Q: How does the starting minibinder sit on its target, a plasmid stabilization protein from Pseudomonadota?

Target: MRFRQLRGAIRDLDEALVHYARIHATLVRSLADEVGVARQRIGEQPDAWHPLGAGLRRYVLRRFPYTIIYRADPEEIVIVAYAHQRRRPGFWRNRLRTDE

Starting design: QEEEDEEEEELFRSSSSKEALKYIEEAMDAIMKLLRLFDEDEEQDSQIVRSILTHVKKAKAKDNGSDEEAKKVMKKFEERRERERRRRRRR

Predicted structure:
Amino acid sequence: MRFRQLRGAIRDLDEALVHYARIHATLVRSLADEVGVARQRIGEQPDAWHPLGAGLRRYVLRRFPYTIIYRADPEEIVIVAYAHQRRRPGFWRNRLRTDE
Amino acid sequence: QEEEDEEEEELFRSSSSKEALKYIEEAMDAIMKLLRLFDEDEEQDSQIVRSILTHVKKAKAKDNGSDEEAKKVMKKFEERRERERRRRRRR
């Protein structure tokens, strides 16, 4: 299963890692590990996680206030956002129109 | 007795520095593993690495040579990235 990240999602992840790097290296490790586990679980079972409609789904991280928004297409999984829980709901929807 | 106290302080200081470096290396390893999973571009790698180095400098501001240790960690990370890139033959 191929993964692709929209430019906005890459930016989200980078900002999250930078945020925790300013606090402590162990938080960076923990976040990176949990995102890696989430990516593996999504790849193994793309349809197992909470649906949002229109082929979109979400995976809620356990230890960090982020949700992975993705679209499960037939040949690939597209990561749309790493949404911080304090962000406005649906802020990432514009990325689907612009391919970001 | 006086030498014993100095040795204990030296061991404590050395152990603390070793622990901090360990955490930084573990963070670098985790990021490297994550970036491999996503086949990420080099721009993202550079920004993340710079942020980790900034954290290292802040965490070790009291120690002489903390900039040199951070540079060594950065150098090791870049070398591992280069080896992995060659192995995967990614342009």
């Amino acid at each position: 299963m191929r993964f692709r990240q929209l430019r906005g999602a890459i930016r989200d992840l980078d900002e999250a890692l930078v945020h925790y790097a300013r606090i402590h290296a162990t938080l960076v490790r923990s976040l990176a590990d949990e995102v890696g586990v989430a990516r593996q679980r999504i790849g193994e079972q793309p349809d197992a996680w909470h649906p949002l409609g229109a082929g979109l789904r979400r995976y809620v991280l356990r230890r960090f206030p982020y949700t992975i928004i993705y679209r499960a297409d037939p040949e690939e999984i597209v990561i749309v956002a790493y949404a911080h829980q304090r962000r406005r709901p649906g802020f990432w929807r514009n990325r689907l129109r612009t391919d970001e | 007795q006086e030498e014993e106290d100095e040795e204990e302080e030296e061991l404590f200081r050395s152990s603390s520095s070793k622990e901090a470096l360990k955490y930084i290396e573990e963070a670098m390893d985790a990021i490297m593993k994550l970036l491999r999973l996503f086949d990420e571009d080099e721009e993202q790698d550079s920004q993340i690495v710079r942020s980790i180095l900034t954290h290292v400098k802040k965490a070790k501001a009291k120690d002489n040579g903390s900039d040199e240790e951070a540079k060594k960690v950065m150098k090791k990370f870049e070398e591992r990235r280069e080896r992995e890139r060659r192995r995967r033959r990614r342009r």

A: Binder helix 1 lies along the target from H24 to R39, with I31 and L34 supplying hydrophobic contact. In the following loop, F38 rests against target F3, Q5 and R39, while helix 2 follows the target helix from I10 to R22. All structures and binding effects here are computed, and none has been checked by experiment.

Q: What do A27M, L37F and Q47G do in the first round?

A: They bring a large predicted loss, so the starting design remains the parent. In helix 1, A27 fits against target A25, V28 and R29, and L37 meets target R39; Q47 in helix 2 only grazes target D14. Larger side chains may crowd helix 1, but the mutant cannot be placed reliably, and no single mutation can be blamed.

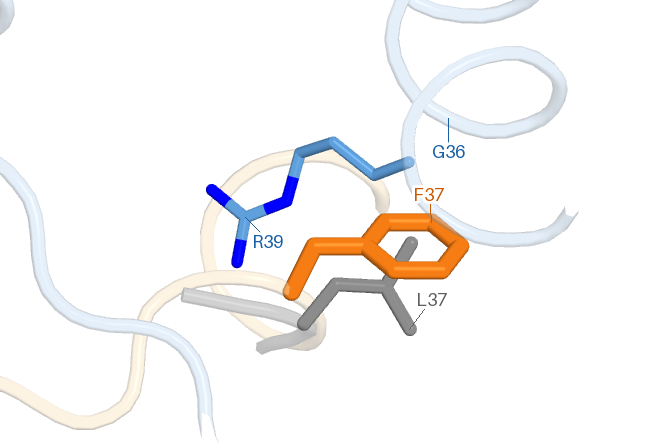
L37F near target G36 and R39, with the old side chain gray, the new one orange and target residues blue. Only one of the repeated predictions is pictured each time, with dashes for its possible hydrogen bonds; the discussion ignores those that don't recur across predictions.

Q: What about S14A with K60M?

A: The predicted gain is large, and this becomes the parent. Position 14 in helix 1 makes no lasting contact either way. In helix 2, K60 has none either, but M60 reaches target A21, A25 and V28, and the binder shifts. Methionine covering that hydrophobic patch is a plausible cause, though the mutations are not tested separately.

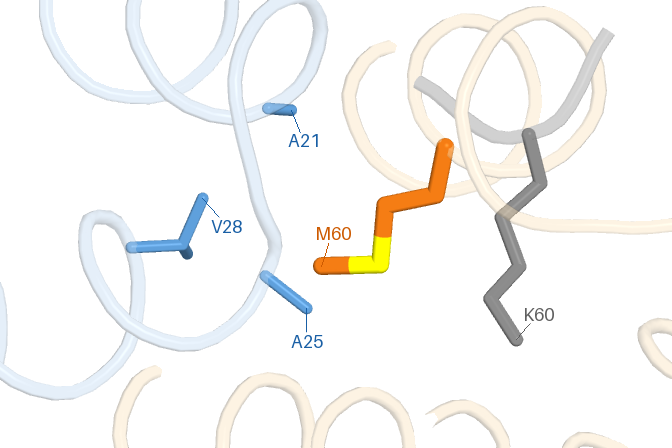
K60M beside target A21, A25 and V28, with the old binder overlaid on the new pose.

Q: And L37Y, in helix 1?

A: It is less likely to bind, by the model, and is dropped. Tyrosine keeps the backbone hydrogen bond to target R39, but trades leucine's packing against target G36 and R39 for packing and a hydrogen bond with target Q40. An aromatic ring may be too bulky for the original spot.

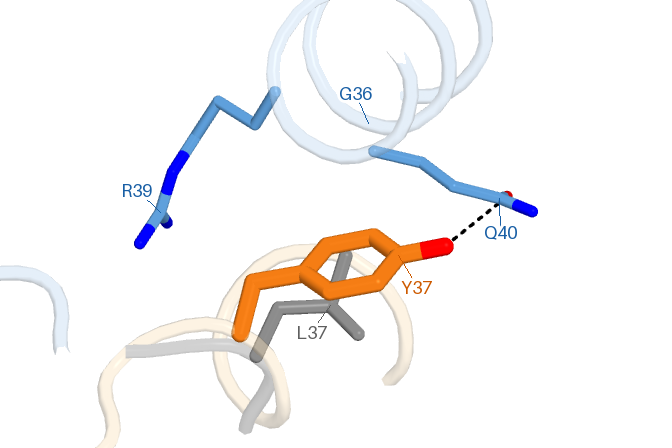
L37Y with target G36, R39 and Q40.

Q: How does Y23Q fare?

A: It is predicted to bind more tightly and is carried forward. In helix 1, tyrosine leans on target H24 and T26, whereas glutamine touches only T26. A smaller, flexible side chain may suit this polar spot, but the contacts alone do not explain the gain.

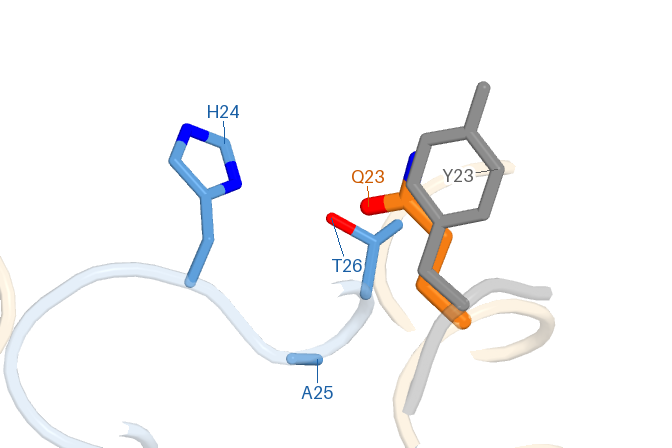
Y23Q beside target H24, A25 and T26.

Q: What happens with H55R and M60V, both in helix 2?

A: Predicted binding is much weaker, so the parent stays. R55 turns histidine's hydrogen bond with target D14 into a salt bridge and touches target V18. V60, however, loses the patch at target A21, A25 and V28, and in the shifted pose binder I31 and V56 leave target L17. Valine is probably too short to replace methionine.

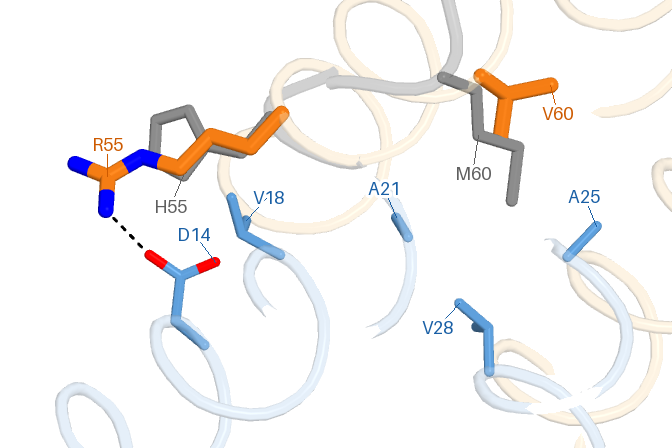
H55R and M60V with target D14, V18, A21, A25 and V28.

Q: Suppose H55R comes with I48M and V49Y instead?

A: That gives a predicted gain and a new parent. Along helix 2, M48 adds target R7 to isoleucine's contact with target I10. Y49 reaches that same I10 and hydrogen-bonds to target Q5, where valine has no stable partner. R55 again pairs with target D14, despite the like charge of target R22 nearby.

The pose shifts, bringing binder D39 against the target strand at R2 and F3, while binder E26 loses its salt bridge to target R29. The credit cannot be divided, but the result points toward M60V as the previous round's problem.

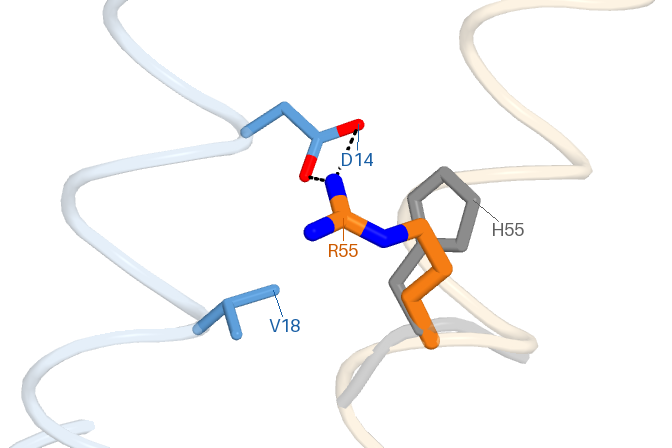
H55R with target D14 and V18.

Q: What comes of E10A and F38L?

A: The pair is predicted to bind more weakly and is not kept. Position 10 in helix 1 has no regular target partner before or after. In the loop, F38 spans target F3, Q5 and R39, but leucine holds only R39, and neighboring binder D39 leaves the strand. The ring may help position the loop.

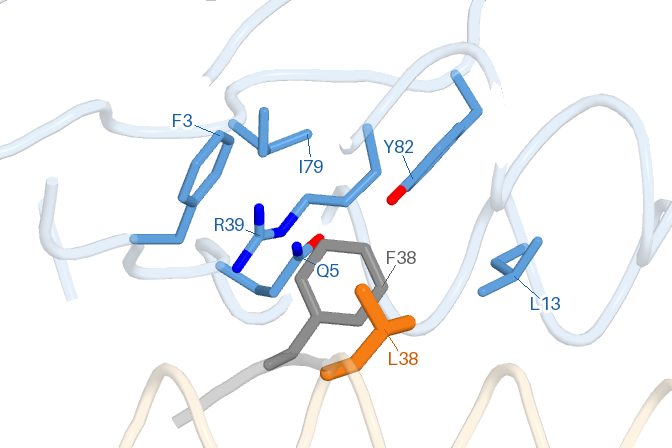
F38L among target F3, Q5, L13, R39, I79 and Y82.

Q: And I52T, in helix 2?

A: This is a large predicted loss, leaving the parent unchanged. Both side chains lie against target D14, and threonine even adds a hydrogen bond to it, yet binder D39 loses target R2 and F3. The new bond may not repay the cost of burying a hydroxyl and giving up hydrophobic bulk.

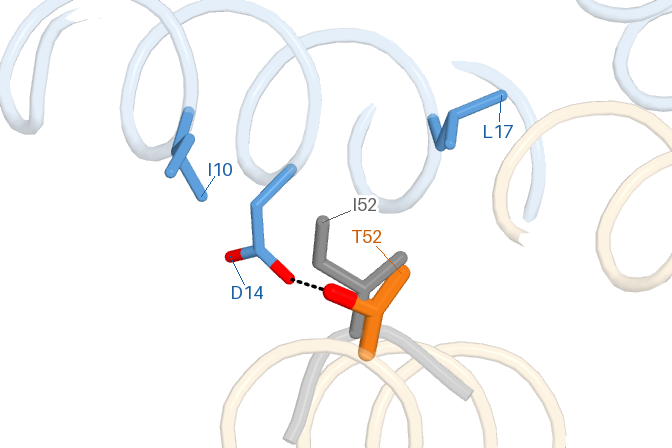
I52T beside target I10, D14 and L17.

Q: What does F38L do alone?

A: By the model, it makes binding less likely, so F38 stays. Leucine only brushes target Q5, L13, R39 and Y82, and loses phenylalanine's contact with target F3. Binder D41 gains a salt bridge to target R39, apparently without compensating. The loss therefore does not require E10A.

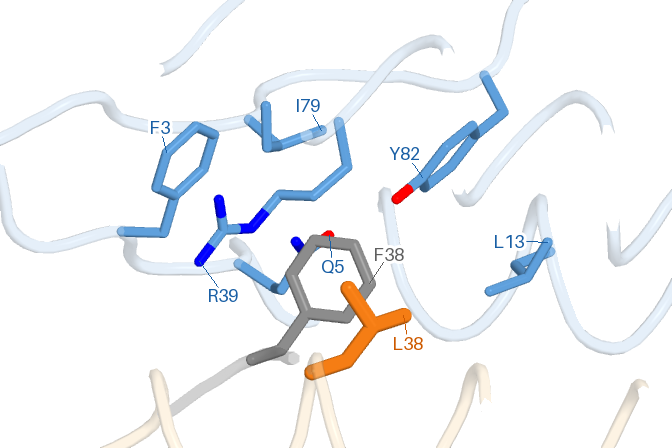
F38L alone, with target F3, Q5, L13, R39 and Y82.

Q: How about F38Q together with V56N?

A: Modeled binding falls sharply, and neither is kept. Q38 makes only glancing contact with target F3 and Q5. In helix 2, N56 still lies against target L17 and V18, as valine does, but presents a polar amide to hydrocarbon side chains. Either loss of hydrophobic character could contribute.

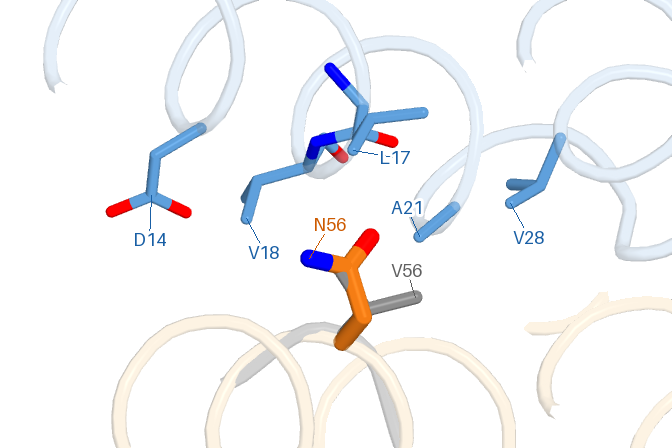
V56N with target L17, V18 and nearby residues.

Q: What is the effect of M28A, I52T and K57I?

A: The design is much less likely to bind, by the model, and is set aside. Positions 28 in helix 1 and 57 in helix 2 make no lasting target contact in either form. T52 again hydrogen-bonds to target D14 while binder D39 leaves the strand. Given its effect alone, I52T could account for this.

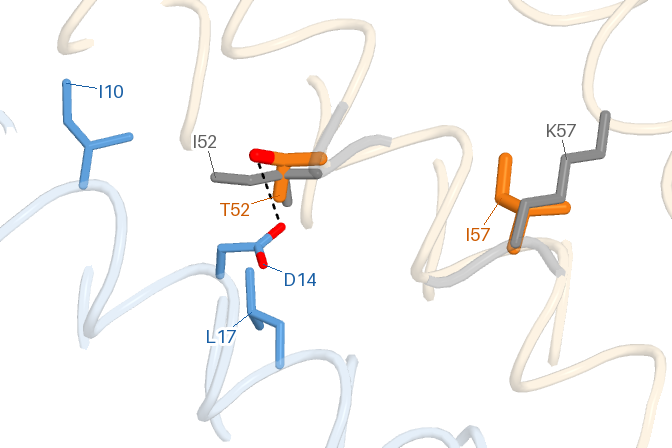
I52T and K57I with target I10, D14 and L17.

Q: And D39E with E78G?

A: They yield a predicted loss, and the parent stands. In the loop, D39 forms a salt bridge with target R2 and hydrogen-bonds to the backbone of target F3. Glutamate keeps the charge but none of these contacts, suggesting that length matters. E78G also removes a faint contact between helix 3 and target R63, and glycine could loosen that helix.

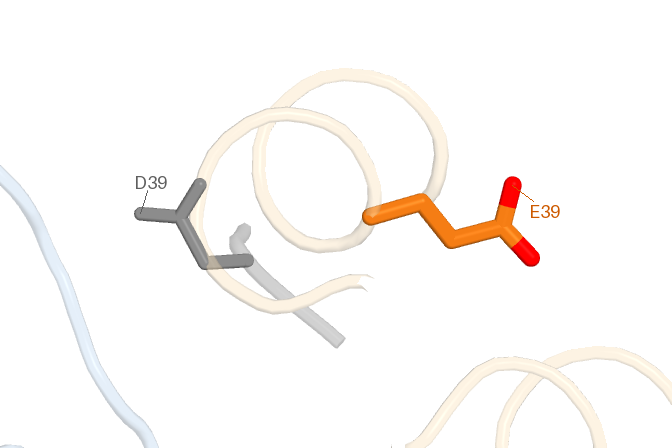
D39E with the old binder overlaid on the new pose and no target residue near enough to draw.

Q: Where do I31T, F38Y and N64S lead?

A: To weaker predicted binding, so none carries forward. In helix 1, threonine loosens isoleucine's hold on target L17 and V28. Y38 retains the ring's contacts and adds a hydrogen bond to target Y82, though binder D39 leaves the strand. In the loop after helix 2, S64 gives up asparagine's contacts with target H24 and A25. The separate effects are unresolved.

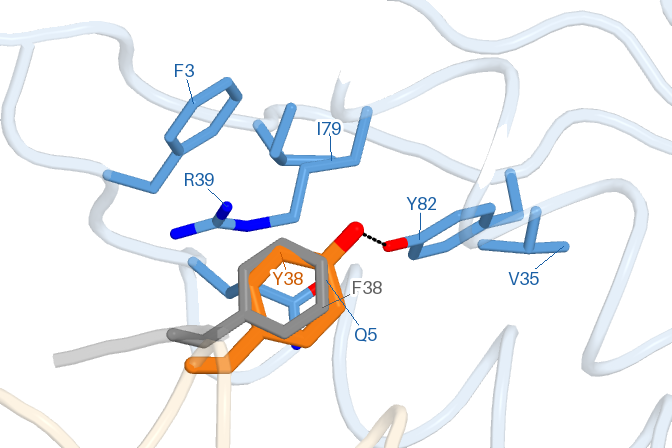
F38Y among target F3, Q5, V35, R39, I79 and Y82.

Q: What about N64S by itself?

A: Predicted binding is about the same, and the parent is retained. Asparagine rests on target H24 and hydrogen-bonds to the backbone of target A25, while serine has no persistent contact. Those interactions seem dispensable, which points toward I31T or F38Y in the previous round.

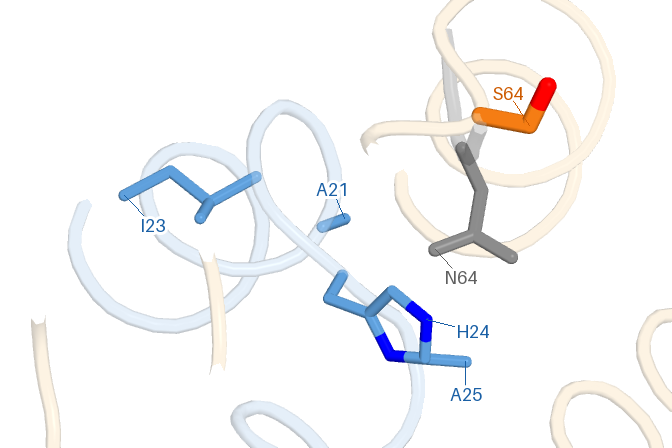
N64S near target A21, I23, H24 and A25.

Q: How do L37G, N64A and F77Y turn out?

A: The model shows essentially no change, so the parent stays. G37 keeps the backbone hydrogen bond to target R39 without leucine's packing, and A64 merely skims target I23. In helix 3, Y77 stays against target R63, F64 and P65, and hydrogen-bonds to target Y20 where phenylalanine simply packs. Each mutation may be tolerated, or their effects may cancel.

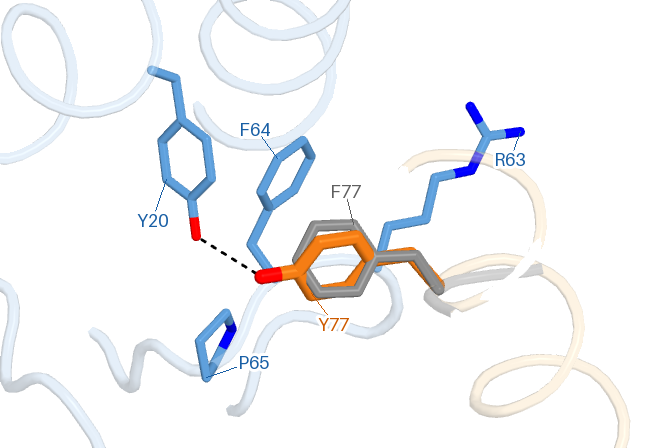
F77Y with target Y20, R63, F64 and P65.

Q: What follows from F38M, I52L and E78R?

A: A large predicted loss, and all are discarded. M38 keeps target Q5 and R39 but exchanges target F3 for L13. L52 touches target L17 as well as D14, and R78 loses glutamate's faint contact with target R63. Binder I31 and L37 also come away from target L17 and R39, respectively. Side-chain shape at 38 or 52 may matter beyond hydrophobicity, though neither mutation is isolated.

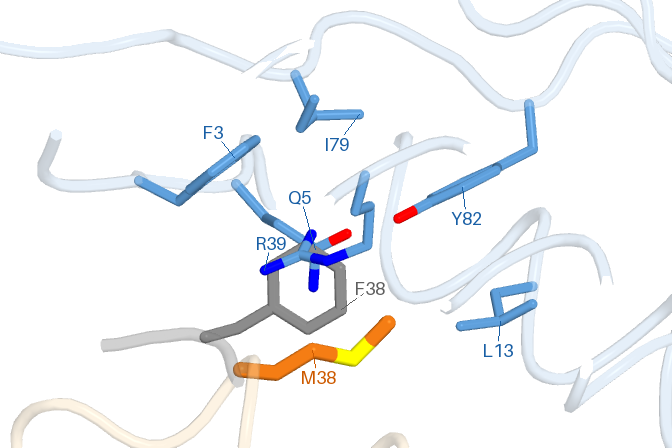
F38M among target F3, Q5, L13 and R39.

Q: And Q44I, in helix 2?

A: It is predicted to bind more weakly and is not adopted. Glutamine lies against target R7 and hydrogen-bonds to it; isoleucine cannot make that bond and meets target I10 instead. Binder F38 and D39 both lose contact with target F3, so the polar link may help hold the adjoining loop in place.

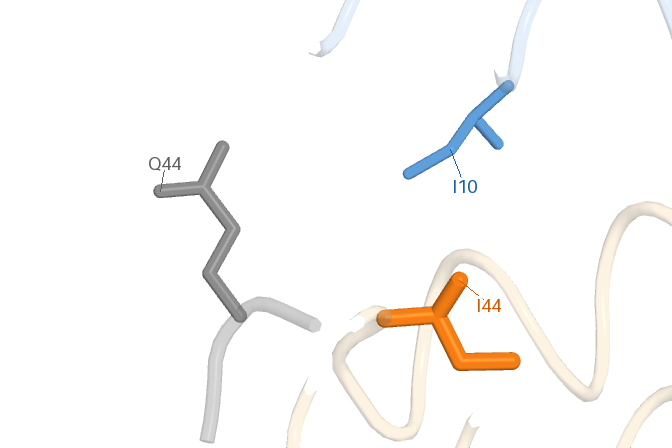
Q44I near target I10, with the old binder overlaid on the new pose.

Q: Which design comes out best overall?

A: The one carrying S14A, Y23Q, I48M, V49Y, H55R and K60M. It has a confidently modeled interface and is predicted to bind much more tightly than the start.

Final design: QEEEDEEEEELFRASSSKEALKQIEEAMDAIMKLLRLFDEDEEQDSQMYRSILTRVKKAMAKDNGSDEEAKKVMKKFEERRERERRRRRRR

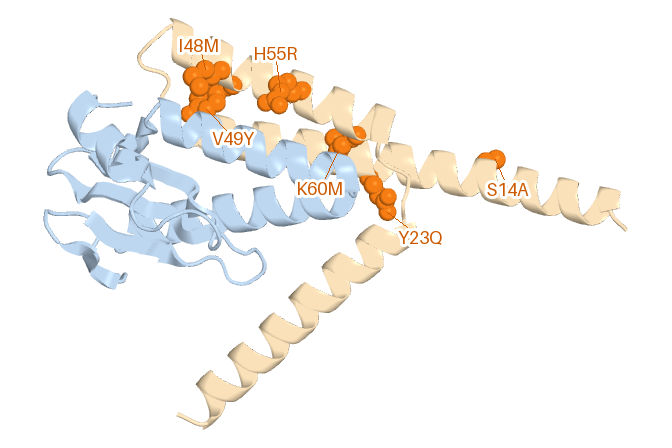
The final complex, with the target pale blue, the binder pale orange and side chains that differ from the start as orange spheres.

Q: What does this target want from a binder?

A: The predictions favor a long hydrophobic side chain at binder position 60, reaching target A21, A25 and V28, with nonpolar I31 and V56 around target L17 and isoleucine at 52. In the loop, they favor phenylalanine at 38 against target F3, Q5 and R39, and a short acidic side chain at 39 by target R2. Glutamine suits binder positions 23 and 44, while M48, Y49 and R55 are favored as a group facing target Q5, R7, I10 and D14.

Binder position 64 looks tolerant. The predictions argue against tyrosine at 37, leucine at 38, isoleucine at 44 and especially threonine at 52, and, less directly, against shortening M60. They do not favor adding a hydrogen bond at the expense of well-fitted hydrophobic packing.